# Mutations in an antibody Fv modelled against a bacterial NUMOD4 domain-containing protein

Target sequence: MEVKDWENLVLNTEVGSHCFFTLIDDKDISRGYAQIRRAKHFGYNICFTRLYGNKFYFEKIEEGRTQQYINRRK

Starting Fv, heavy chain (HC) and light chain (LC): VH: QVQLQQPGAELVKPGASVKLSCKASGYTSTKDYMHWVKQRPGRGLEWIGRINLDSGTAKYNEKFKSKATLTVDKPSSTAYMQLSSLTSEDSAVYYCARSGSSVGGGLEYWGQGTTVTVSS VL: QAVVTQESALTTSPGETVTLTCRSSTGAVTEGHNRNWVQEKPDHLFTGLIGGNDERFPGVPARFSGSLIGNKAALTITGAQTEDEAIYFCALFIRGVRVFGGGTKLTVL

A model of the two together, with the target as the first chain:
């Protein structure tokens, strides 16, 4: 998953809801944690964790500063 | 089991405002959202916005940001939507909807809708 | 503004399997999109079927299932029943906005 895919996950998951997906490559897993950390900097409260095997869980618990997050391009 | 009670109809004049209510009962959580949806014949469903039932913080579809105002009264478990500057385009059925399960964020339970008629 | 497109009408028979689809103008619907499926029966009776990541709400019959097929969200009714005749709306959460499709009228004959 590319950086934009992680951004879309943060933006397209509704607060109080979640997504499941498969991540096999260790680089994709590391990128995921880094992108979630970036979203948390903008106030998102997110749970991102491995369930079993290559299956991962993403939950958006609290909305962040969405407009600042969208506009964070430098 | 969540139940959402809405008044059946509101007859209003152009240019006026109306405040629609949605009272929740049964097993509910204040850590959830109330959604508001507009239905017109031939126009399908339009999402107006949502309000956090705990914090009262609302988020709007940009189409409705100048039309609708969402509020909540936590003691009465009632959410409100005020529609301002009414025109014939605002004549529609308006629903409230929320989740009552661990699935979260969804449109699980719906009110029966309030029919708003704007007539001169 | 994103547009969500559904079949306008589908016809099936009792006992058959039918699949309704839901497509986004912004691109493929993926595991990273939240999806809702909602049933409307006569007199504006709305009931949620599927939420989150293709999860049935409690009490929804097991014949209803959500999935991803190609680039679309899908609702499959396995063994359709006459009471399943209704209008089915999908909704996708796209960049902070919930967008409804136009609805699919399912006829069960």

The starting Fv covers the target's Asn8–Asn12 helix, Thr13–Val15 loop and Gly16–Phe21 strand. Antibody residues are numbered sequentially along each chain and marked HC or LC; unmarked residues belong to the target. All structures and outcomes are computed predictions, with no binding measured. Each trial is compared with the template, the best design so far.

## Trial 1: LC Phe93His

LC Phe93, in CDR-L3, packs against Asn12, Thr13 and Glu14. Histidine is predicted to be deleterious. The variant cannot be placed confidently, perhaps because a smaller, more polar ring covers this stretch poorly.

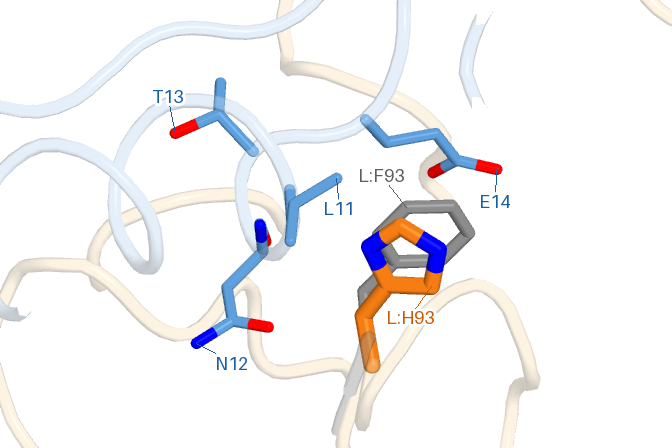
LC Phe93His overlaid on the template pose near Leu11–Glu14, with the old side chain gray, the new orange and target residues blue. In every panel, a dashed line is a polar contact in that particular model; only those that persist from model to model count as bonds in the text.

## Trial 2: HC Gly105Ser

HC Gly105, in CDR-H3, forms a main-chain hydrogen bond with Gly16. Serine underperforms in silico and leaves the pose uncertain. So close an approach between backbones may leave no room for a side chain.

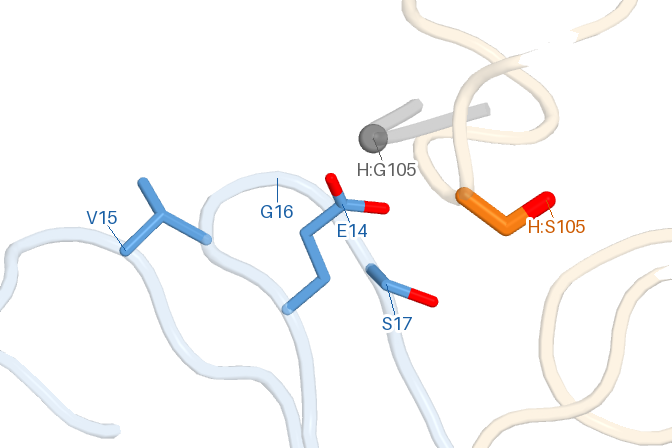
HC Gly105Ser beside Glu14–Ser17.

## Trial 3: LC Arg95Asn

LC Arg95, in CDR-L3, hydrogen-bonds to Asn8, rests on Leu11 and bonds to Asn12 through its backbone. The predicted effect is negative. No reliable pose emerges; asparagine may be too short to lie along the helix.

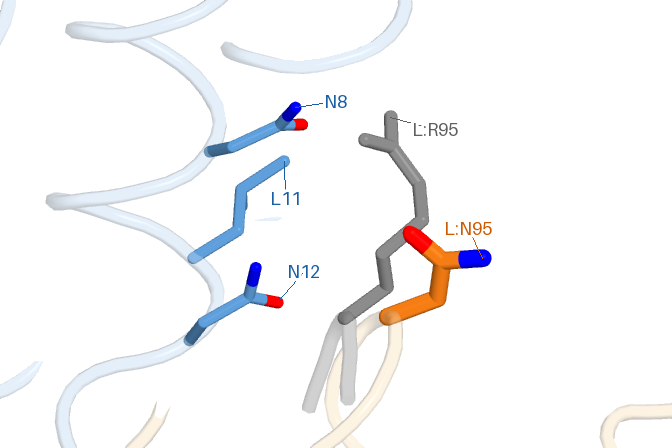
LC Arg95Asn overlaid near Asn8, Leu11 and Asn12.

## Trial 4: LC Gly32Ile and LC Ile94Thr

LC Gly32, in CDR-L1, grazes Asn8, Leu9, Asn12, Thr13 and Cys19, while LC Ile94, in CDR-L3, only brushes Asn12. The pair underperforms in silico, without a dependable pose. Isoleucine could crowd the space around the glycine, although neither mutation is tested alone.

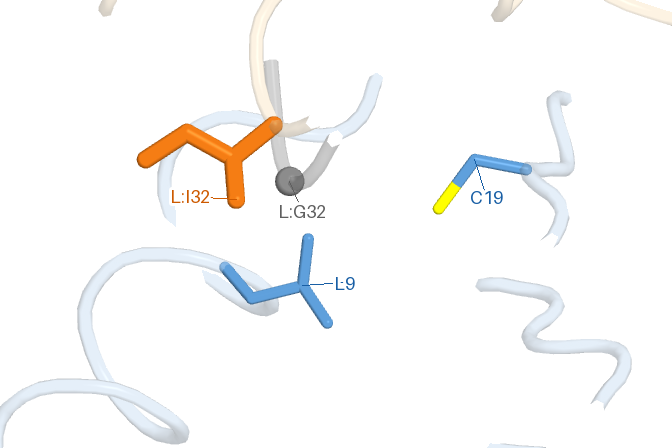
LC Gly32Ile beside Leu9 and Cys19.

## Trial 5: LC Arg98His

LC Arg98, in CDR-L3, forms a salt bridge with Glu14. This mutation is predicted to be deleterious, and the placement becomes uncertain. Shorter and mostly uncharged, histidine is probably a poor partner for the carboxylate.

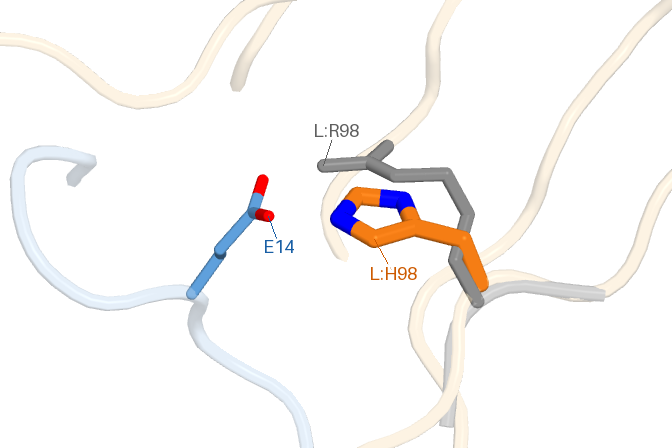
LC Arg98His overlaid near Glu14.

## Trial 6: LC His33Arg

LC His33, in CDR-L1, both packs against and hydrogen-bonds to Asn12. Arginine has a negative predicted effect. The complex is not confidently modelled, possibly because a flexible chain cannot reproduce the compact ring's fit.

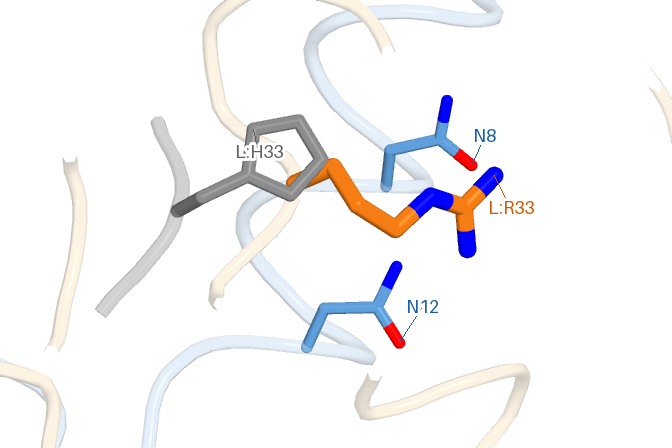
LC His33Arg beside Asn8 and Asn12.

## Trial 7: HC Tyr33Glu and LC Asn34Gly

HC Tyr33, in CDR-H1, lies against Val15. LC Asn34, in CDR-L1, packs on Thr13 and hydrogen-bonds to Ser17 and the backbones of Asn12, Glu14 and His18. Together the mutations underperform in silico and yield no trustworthy pose. Removing the amide from that network is a plausible cause, but the added charge near Val15 could also contribute.

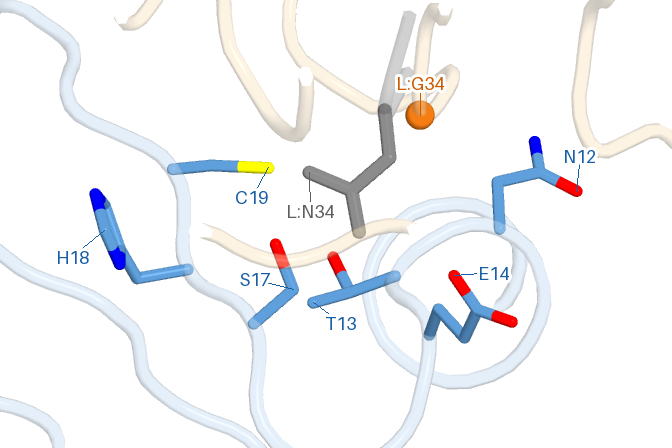
LC Asn34Gly overlaid near Asn12–Glu14 and Ser17–Cys19.

## Trial 8: LC Asn53Ser

LC Asn53, in CDR-L2, packs against Cys19 and Phe20 and hydrogen-bonds to the Phe20 backbone. Serine is predicted to be strongly beneficial, and this variant becomes the template. The hydrogen bond persists with less packing, suggesting that a smaller polar group fits more comfortably against the strand.

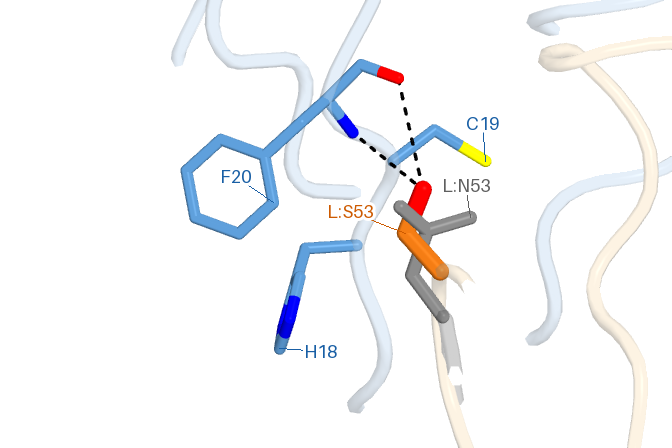
LC Asn53Ser beside His18, Cys19 and Phe20.

## Trial 9: HC Gly104Val and LC Phe93Ser

HC Gly104, in CDR-H3, lightly touches Gly16 and Ser17; LC Phe93 covers Asn12–Glu14. The predicted effect is strongly negative, with no convincing pose. Loss of the phenyl ring would fit the histidine result, though valine may also crowd the strand.

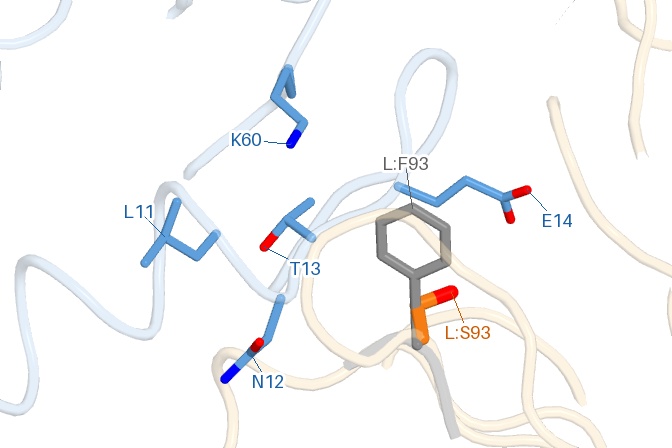
LC Phe93Ser overlaid near Leu11–Glu14 and Lys60.

## Trial 10: LC Arg95Gln and LC Gly96Phe

In this template, LC Arg95 packs on Leu11 and makes main-chain hydrogen bonds with Leu11 and Asn12. Its neighbour LC Gly96 bonds backbone to backbone with Leu11. The double mutant outperforms the template by a wide margin in silico and replaces it.

The backbone bonds survive, and LC Phe96 packs against Val10, Leu11, Tyr44, Thr66, Tyr69 and Ile70. Elsewhere, HC Arg50 gains a salt bridge with Glu63, and LC Glu31 a hydrogen bond to the Thr22 backbone. Covering this largely hydrophobic patch is an attractive explanation, but the glutamine's share is unresolved.

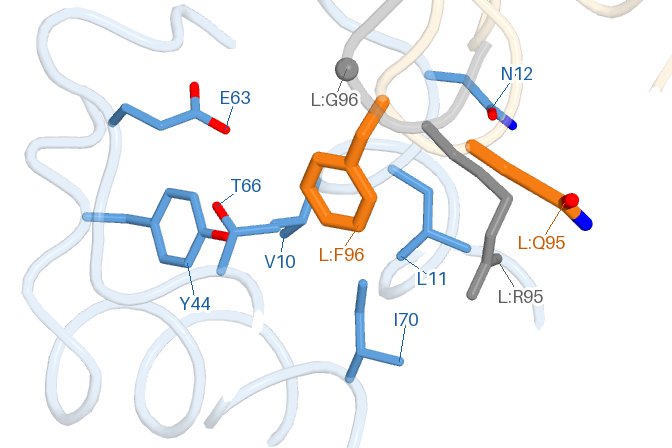
LC Gly96Phe and LC Arg95Gln among Val10–Asn12, Tyr44, Glu63, Thr66 and Ile70.

## Trial 11: LC Glu31Trp and LC Phe96Leu

LC Glu31, in CDR-L1, rests on Phe21 and bonds to the Thr22 backbone, while LC Phe96 occupies the hydrophobic patch. The combination is predicted to be highly deleterious. Its pose is unreliable: tryptophan may be too bulky, leucine may fill the patch incompletely, or both.

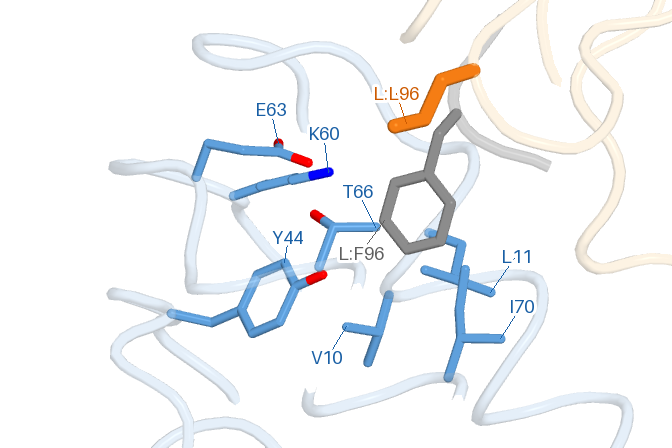
LC Phe96Leu near Val10, Leu11, Tyr44, Thr66 and Ile70.

## Trial 12: LC Phe96Pro

LC Phe96 supplies both ring packing and a main-chain bond to Leu11. Proline underperforms badly in silico. It makes no persistent target contact, and HC Arg50 shifts from Glu63 to Glu14 and the Val15 backbone. The HC Lys59–Glu63 salt bridge and LC Glu31–Thr22 bond also disappear. Position 96 evidently matters, although proline removes the ring and the backbone NH together, so either loss could be responsible.

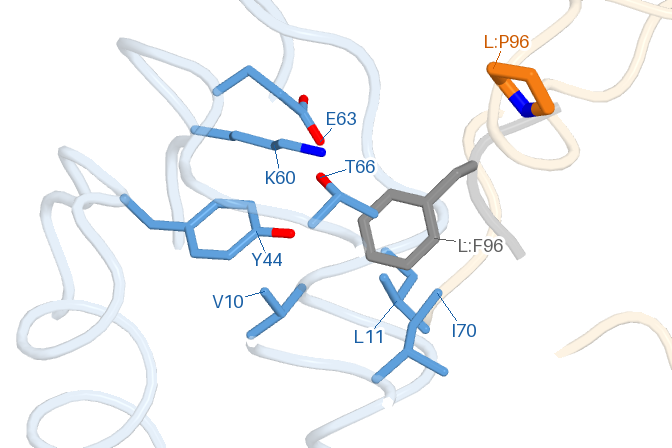
LC Phe96Pro near Val10, Leu11, Tyr44, Thr66 and Ile70.

## Trial 13: LC Ser53Ile

LC Ser53 now touches Cys19 as well as bonding to the Phe20 backbone. For isoleucine, the predicted effect is large and negative. Contact with Cys19 remains but the hydrogen bond is lost; HC Arg50 trades Glu63 for Glu14, and LC Glu31 moves from Phe21 to Met1. Taken with the asparagine result, this suggests the position needs both small size and polarity.

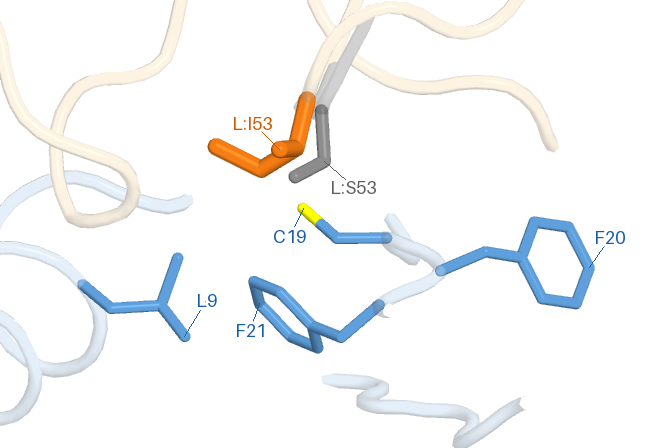
LC Ser53Ile near Leu9 and Cys19–Phe21, with the template laid onto the variant's pose.

## Trial 14: LC Glu55Asp and LC Arg98Asp

LC Glu55, in CDR-L2, packs against and hydrogen-bonds to His18, and LC Arg98 pairs with Glu14. These mutations are predicted to be strongly deleterious, leaving the placement in doubt. Aspartate at 98 would be expected to repel Glu14, while at 55 it may fall short of His18; their effects cannot be separated.

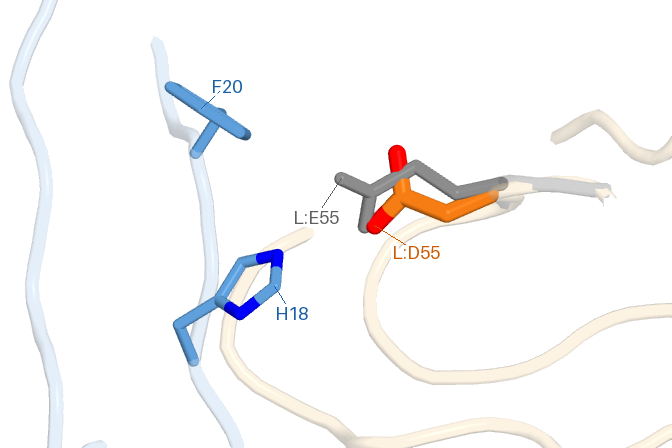
LC Glu55Asp overlaid near His18 and Phe20.

## Trial 15: HC Tyr33Gly

HC Tyr33 still packs against Val15. Glycine is predicted to be roughly neutral, and the template is retained. The position loses steady contact with the target, and the HC Arg50–Glu63 salt bridge goes too, so neither interaction appears essential here.

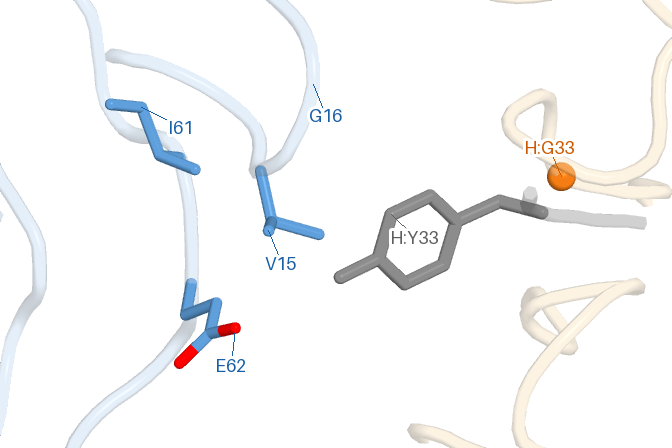
HC Tyr33Gly near Val15, Gly16, Ile61 and Glu62.

## Final design and target preferences

The best design carries LC Asn53Ser, LC Arg95Gln and LC Gly96Phe. It far outperforms the starting Fv in silico, with a confidently predicted interface.

Final sequence: VH: QVQLQQPGAELVKPGASVKLSCKASGYTSTKDYMHWVKQRPGRGLEWIGRINLDSGTAKYNEKFKSKATLTVDKPSSTAYMQLSSLTSEDSAVYYCARSGSSVGGGLEYWGQGTTVTVSS VL: QAVVTQESALTTSPGETVTLTCRSSTGAVTEGHNRNWVQEKPDHLFTGLIGGSDERFPGVPARFSGSLIGNKAALTITGAQTEDEAIYFCALFIQFVRVFGGGTKLTVL

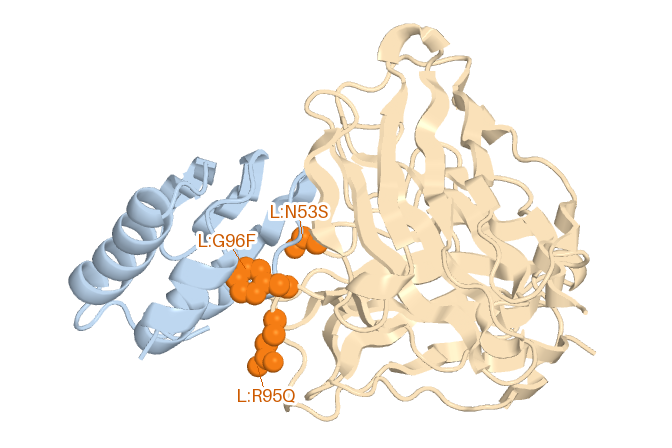
The final complex, with the target pale blue, the Fv pale orange and mutated side chains as orange spheres.

The predictions favor an interface carried mainly by the light chain. They point to a small polar residue at LC 53, bonding to the Phe20 backbone, and phenylalanine at LC 96 on the patch around Leu11, Tyr44 and Ile70, accompanied by LC Gln95. They also favor keeping LC Phe93 over Asn12–Glu14, LC His33 against Asn12 and the positive charge of LC Arg98 opposite Glu14. The polar contacts of LC Glu31, LC Asn34 and LC Glu55 seem worth preserving, though these residues are only mutated in pairs, whereas the HC Tyr33 ring appears dispensable.

The modelling argues against proline at LC 96, a branched hydrophobic residue at LC 53, asparagine at LC 95 and serine at HC 105, and more tentatively against added bulk at LC Gly32 or HC Gly104.